Side-chain replacements in a minibinder against an HNH endonuclease

The binder covered a loop-rich surface of an HNH endonuclease from Neisseriaceae, where charged and polar side chains lay among aromatic rings and methionines. The target, possibly one domain of a larger protein, had this sequence: MPIKNLAVGNILTNRELMDRFKVSNSGGMRRGHQTNSLVLVHNTTSSTTDSIYHDEWKVVNGKRILHYTGMGQVGDQDINFSQNKTLSESNMNNVNIYLFSNDAPNSYKYEGKVRLSSSPYSAQQKDKNGELRKVYVFPLELI

The 72-residue minibinder started as: MDKVKLDLYPEDKGVDVEVFINGKYAMFVPVPFTEENKEFIKYLIKFEKKQLKMKPKKLLKKLKKLEKKYGR

The two are predicted to dock like this:
């Protein structure tokens, strides 16, 4: 099933997401080398209250910007590690970024393609051990 | 017996590992270049080149642990 036939608001199962994008079955930053894609998952359910990633939508000048926390579970995050680098360089690396919201188990709603709206910035957030550490936050706008 | 294929993508700070089981995409594992992972990365390279004959269950268990540790 081609990616370009995916319409905003379509809901995929996890298996369909994996098969269409050739990405992992878990995680919020799922790289698909075979499809030249990066799938971002924004989990909006209370069942993720133990999540260490504090993604949130903000409205700036009438425009919705998703502030998306990078990868790294313990200690300071590295902007150059894995998909943090892919996302931070996405304005130059030609990787297509697709945003999904996970509102219920096995339910991934396609929100659209995104791009960096501004440079990533650092912030202090607790890691999975409860210790403050540096994270990187990626401001993303829908295209 | 499951057929496991790995595709490795070296990056600046580690190796991205794509895992296929019986031709289907199964998982993505970012493995950082650390002393702890050094020998396992060497093993992954040999496995991708099909230079190792090993039961894939142990390999998949290790990769799953690393996915949980280093994934988002």
């Amino acid at each position: 099933m081609p990616i370009k036939n995916l319409a905003v608001g379509n809901i995929l199962t996890n298996r369909e997401l994996m098969d269409r994008f050739k990405v992992s079955n878990s995680g919020g930053m799922r790289r698909g080398h075979q499809t030249n894609s990066l799938v971002l998952v924004h989990n909006t359910t209370s069942s993720t209250t133990d999540s260490i990633y504090h993604d949130e939508w903000k409205v700036v000048n009438g425009k919705r910007i998703l502030h998306y926390t990078g990868m790294g579970q313990v200690g300071d995050q590295d902007i150059n590690f894995s998909q943090n680098k892919t996302l931070s360089e996405s304005n130059m690396n030609n990787v297509n970024i697709y945003l999904f919201s996970n509102d219920a188990p096995n339910s991934y709603k396609y929100e659209g393609k995104v791009r960096l709206s501004s440079s990533p910035y650092s912030a202090q957030q607790k890691d999975k051990n409860g210790e403050l550490r540096k994270v990187y936050v990626f401001p993303l706008e829908l295209i | 017996m499951d057929k496991v294929k790995l595709d490795l993508y070296p990056e600046d700070k580690g190796v991205d590992v794509e895992v296929f089981i019986n031709g289907k995409y199964a998982m993505f594992v970012p493995v950082p270049f650390t002393e702890e992972n050094k020998e396992f990365i060497k093993y992954l390279i040999k496995f991708e080149k099909k230079q190792l004959k090993m039961k894939p269950k142990k390999l998949l268990k290790k990769l799953k642990k690393l996915e949980k540790k280093y994934g988002r």

All structures and outcomes here were computed by a model, and none was measured in a laboratory. Each candidate was built on and compared with the reference, the best design up to that point.

The first candidate carried D12→E, at a binder loop aspartate that formed a salt bridge with target K85. Predicted affinity was much higher. Glutamate kept the bridge and also rested against target N80, so its extra methylene probably gave a more comfortable reach. This became the reference.

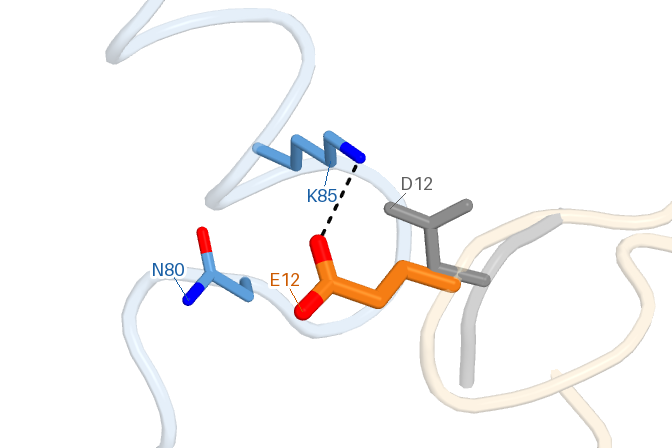
D12→E beside target N80 and K85, with the old side chain gray, the new one orange and target residues blue. Dashes in these pictures mark polar contacts in a single prediction; the text counts only contacts that most of the models share.

Next came E18→I + K24→Y + Y25→E + R72→Y. In the binder's strands, E18 hydrogen-bonded to the backbone of target H33, K24 lay near target R15, and Y25 covered target K22, V23 and S24. The terminal R72 nestled among target M29, Y53, Y68 and M71 and paired with target D55. The calculation strongly disfavored the set and could not place the binder reliably. Losing arginine's charge and hydrogen bonds was a plausible cause, though not an isolated one.

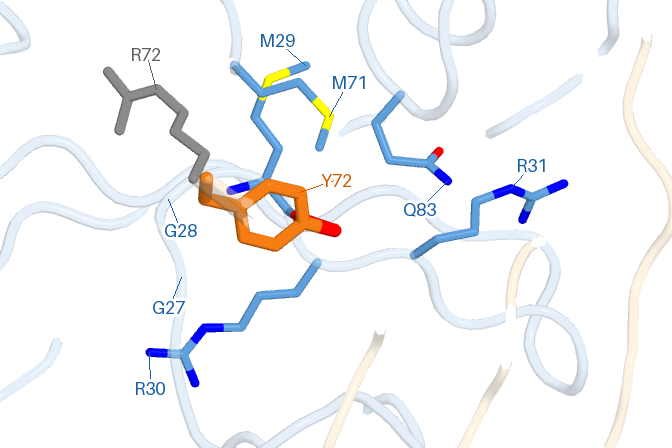
R72→Y with target residues including G28, M29, R31 and M71.

E12→W replaced the glutamate that touched target N80 and K85. This candidate was far less likely to bind, by the model, and had no dependable binding geometry. A bulky neutral ring presumably could not substitute for an acid facing lysine.

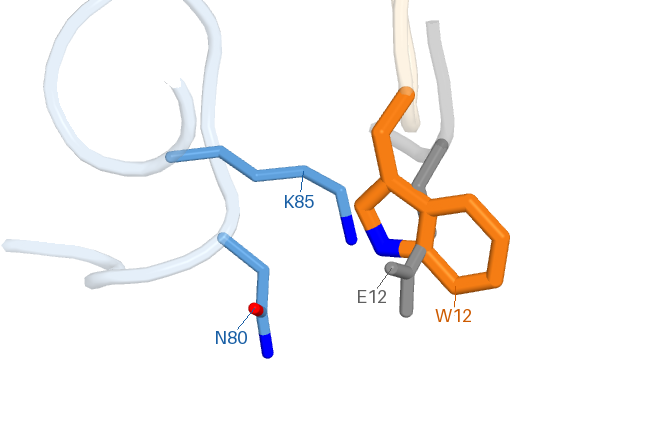
E12→W near target N80 and K85.

K13→L + E18→D + K69→I + R72→H altered binder positions 18 and 72 again, along with loop residue K13, salt-bridged to target D78, and helix residue K69, whose backbone bonded to target Q73. The combination was predicted to be severely deleterious, leaving the binder's placement uncertain. Removing the positive partners of target D78 and D55 may have contributed.

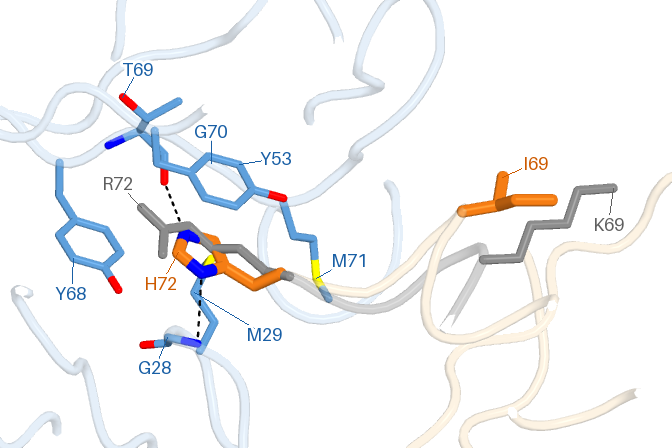
R72→H and K69→I with target residues including M29, Y53, Y68 and M71.

K13→P changed only the lysine that paired with target D78 and leaned on target N80 and F81. The modelled interaction got much weaker, and no convincing complex emerged. Proline lacks lysine's charge and reach, and may also have distorted the loop.

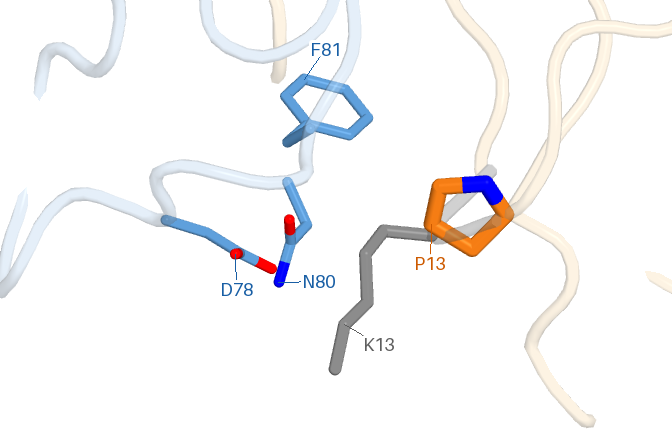
K13→P beside target D78, N80 and F81.

In F20→Y + A26→I + F28→N + Y70→E, binder F20 had rested on target Q34 and F28 on target R31 and Q83, while A26 and Y70 only grazed the surface. The set was predicted to be neutral and was not kept. Binder N28 made a backbone hydrogen bond with target S24, and D16 switched from target S82 and Q83 to H33, so gains may have offset losses.

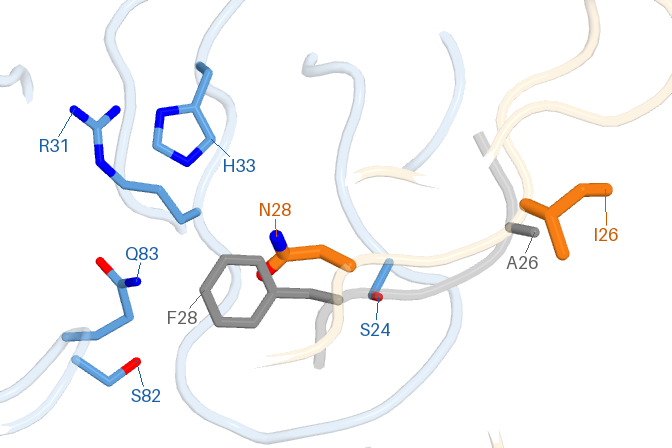
F28→N and A26→I with target S24, R31, H33, S82 and Q83.

Y25→L replaced the strand tyrosine that lay across target K22, V23 and S24 and bonded to the backbone of target R31. Predicted affinity rose, and the candidate became the reference. Leucine retained only the contact with target V23. A compact hydrophobic group may have suited that valine, but the contacts alone did not explain the gain.

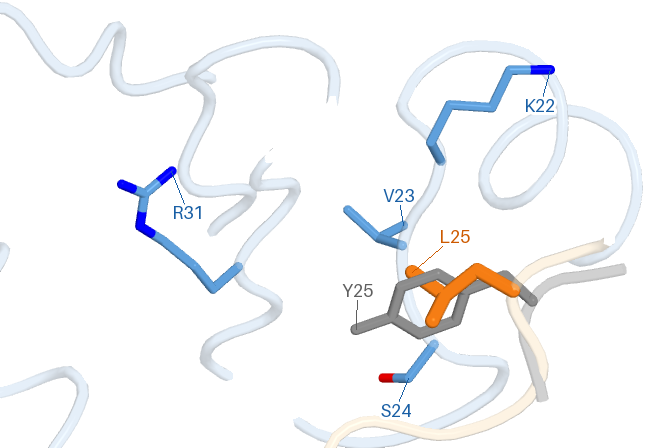
Y25→L against target K22, V23, S24 and R31.

E18→A + F20→Y + L25→N + F28→A changed strand residues touching target H33, Q34, V23 and R31, respectively. The modelled interaction stayed about as strong, and the reference stood. Binder A18 lost contact, but Y20 hydrogen-bonded to target Q34, and N25 to the backbone of target K22. New polar contacts perhaps compensated for lost packing.

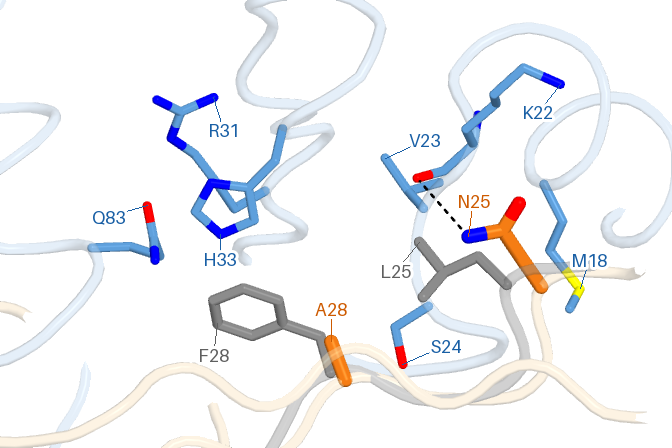
L25→N and F28→A with target residues including K22, V23, S24 and R31.

E12→D + K13→L + F28→L + K68→F involved the binder's partners for target K85, D78 and R31, plus a helix lysine whose backbone bonded to target Q73. The calculation disfavored this candidate. Binder D12 still reached target K85, while L13 kept its packing but could not form the bridge to target D78. That loss and the shortened acid were both reasonable suspects.

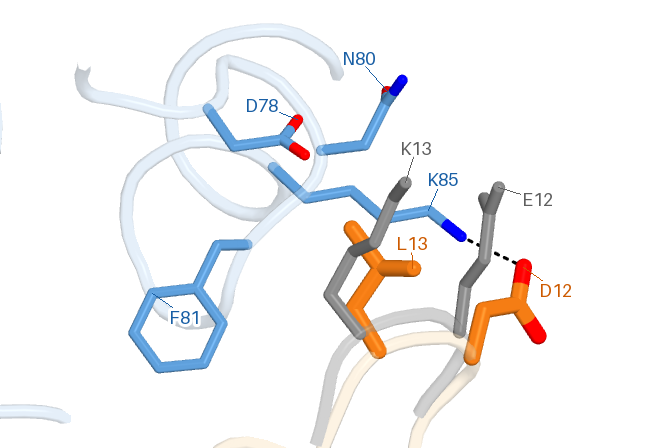
K13→L and E12→D beside target D78, N80, F81 and K85.

E18→R reversed the charge of the strand residue bonded to the backbone of target H33. Predicted affinity fell sharply. Arginine still touched the histidine but lost the hydrogen bond. Since alanine had been tolerated within a combination, the trouble may have been added bulk and positive charge near target K22 and R31, more than the missing bond.

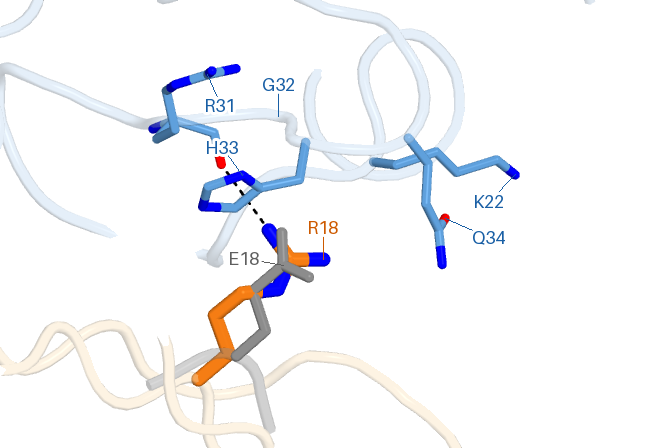
E18→R with target K22, R31, G32, H33 and Q34.

A26→K + K69→I paired a strand alanine that brushed target S24 and N25 with the helix lysine whose backbone bonded to target Q73. The candidate was more likely to bind, by the model, and both replacements were carried forward. Binder I69 packed on target V74 and made backbone bonds with target Q73 and V74. Binder K26 bonded backbone to backbone with target N25, though it sat near the like charge of target R15. Isoleucine against valine was an appealing explanation, but neither replacement was tested alone.

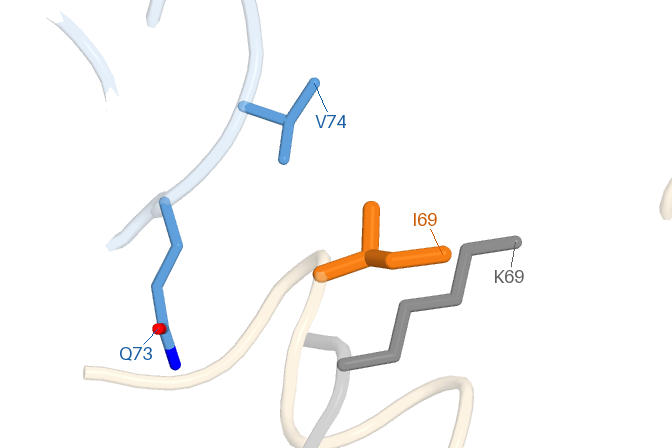
K69→I next to target Q73 and V74.

P10→I changed a binder strand residue with no lasting target contact. The calculation showed no real preference, and proline stayed. Isoleucine found no partner either, which probably explained the indifference.

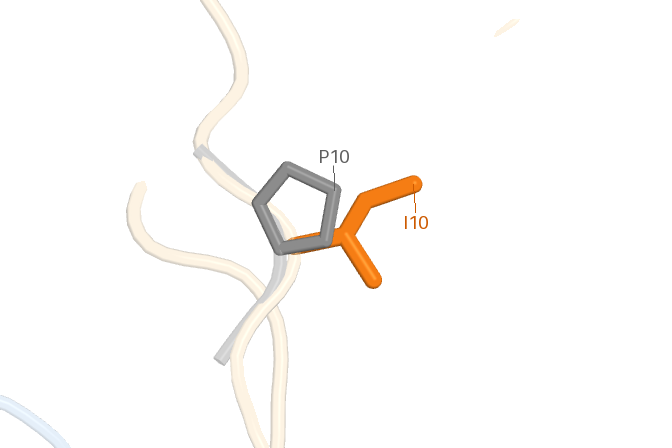
P10→I, with no target residue close enough to be drawn.

Y9→T + L25→I + Y70→L + R72→M replaced the binder residues lying on target H33, on V23 and S24, on F81, and in the pocket beside D55, respectively. The modelled interaction weakened greatly, and no trustworthy arrangement was found. Methionine could mimic arginine's aliphatic stem but not its charged tip, although the lost aromatic rings may also have mattered.

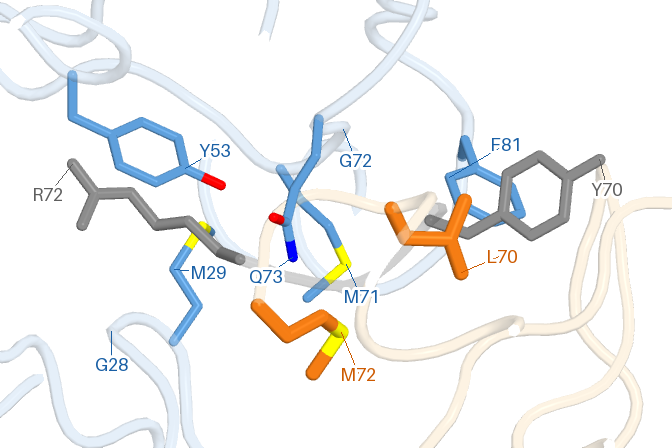
R72→M and Y70→L laid onto the earlier design's pose, with target residues including M29, Y53, M71 and F81.

V31→L enlarged a binder strand residue that only skimmed target F81. It was predicted to be deleterious. Leucine made no closer contact, while binder P30 lost target M71 and the helix lost backbone bonds to target Q73 and K128. The larger side chain may have shifted its neighbors.

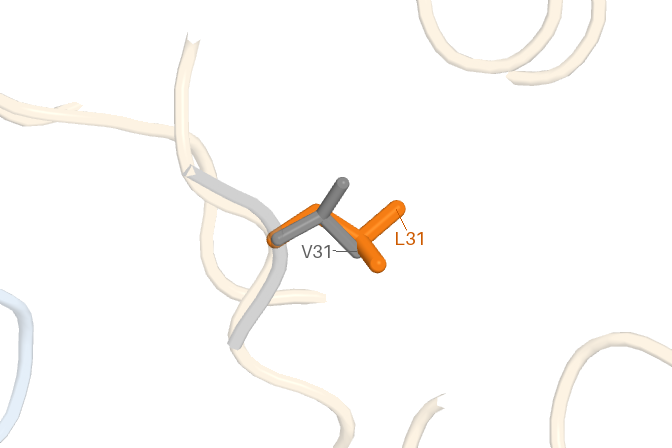
V31→L, with no target residue near enough to be shown.

F20→Y + K24→E changed a phenylalanine that by then had no stable target contact, and a lysine that paired with target D19 but lay close to target R15. Predicted affinity was essentially unchanged, so neither was kept. Binder Y20 hydrogen-bonded to target Q34, and E24 formed a salt bridge with target R15. Trading one ion pair for another may have brought little net benefit.

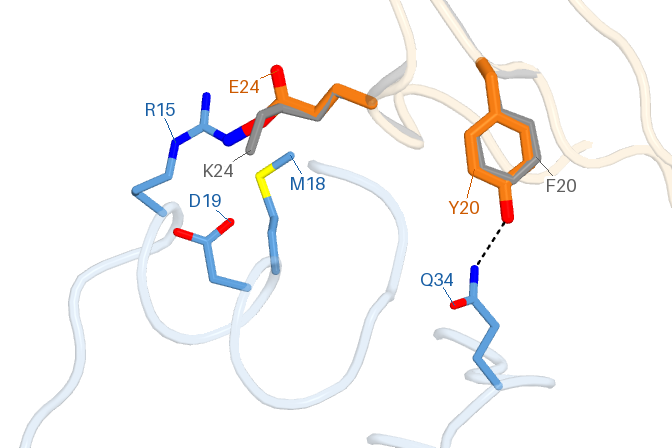
K24→E and F20→Y with target R15, M18, D19 and Q34.

K13→H + K68→T + I69→W + G71→F altered the binder's partner for target D78 and residues near its C-terminus that bonded to target G72, Q73, V74 and K128. By the model, binding became far less likely. Binder H13 lost the salt bridge and barely reached target N80 and F81. The new rings at positions 69 and 71 touched target V74 and S26, but backbone-to-backbone bonds there disappeared, suggesting a poorer fit.

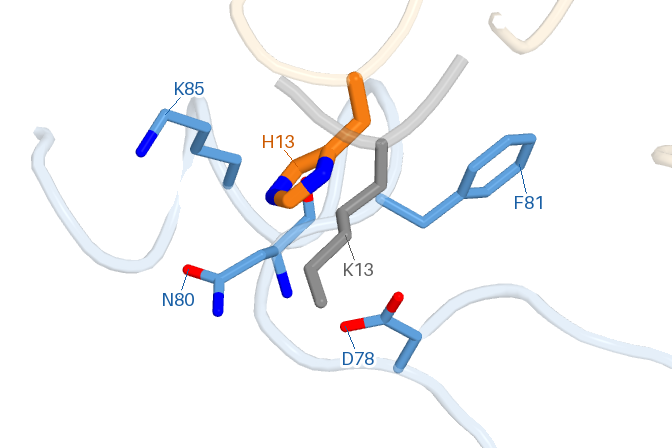
K13→H near target D78, N80, F81 and K85.

K24→E + M54→E + K55→N + K68→E combined the lysine near target R15 and D19, binder loop residues with no persistent target contact, and the lysine whose backbone bonded to target Q73 and K128. The calculation favored this candidate, which became the reference. Binder E24 paired with target R15, E68 kept only the bond to target K128, and positions 54 and 55 remained out of contact. K24→E had been neutral alongside F20→Y, so the new bridge could not simply take the credit. A less positive binder may have better suited the target's basic residues.

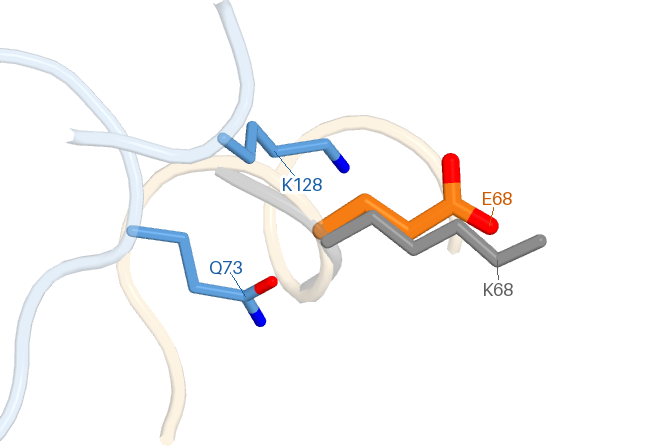
K68→E beside target Q73 and K128.

That candidate was the best overall, with a confidently modelled interface and much higher predicted affinity than the start. It carried D12→E + K24→E + Y25→L + A26→K + M54→E + K55→N + K68→E + K69→I, giving this sequence: MDKVKLDLYPEEKGVDVEVFINGELKMFVPVPFTEENKEFIKYLIKFEKKQLKENPKKLLKKLKKLEEIYGR

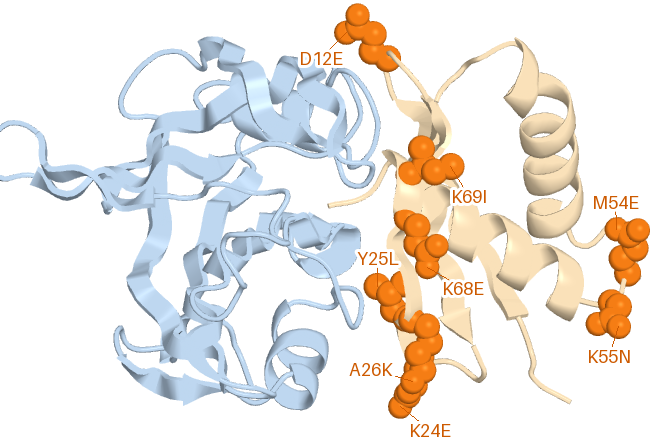
The whole final complex, with the target pale blue, the binder pale orange and side chains that differ from the start as orange spheres.

For this target, the predictions favored glutamate at binder position 12 facing target K85, lysine at 13 facing target D78, and arginine at 72 in the aromatic and methionine pocket beside target D55. Every candidate replacing K13 or R72 did worse, although R72 was only changed in combinations. Leucine was preferred to tyrosine at binder position 25, against target V23. Isoleucine at 69 on target V74 and glutamate at 24 near target R15 were supported only as parts of sets. Binder P30, P32 and Y70 covered target F81, and D16 bonded to target S82 and Q83, though none was tested alone.

The predictions argued against tryptophan at binder position 12, proline at 13, arginine at 18 and leucine at 31. They favored charges matched to their partners and modest hydrophobic side chains against the target's valines, with the backbone bonds along target G72 to V74 left intact.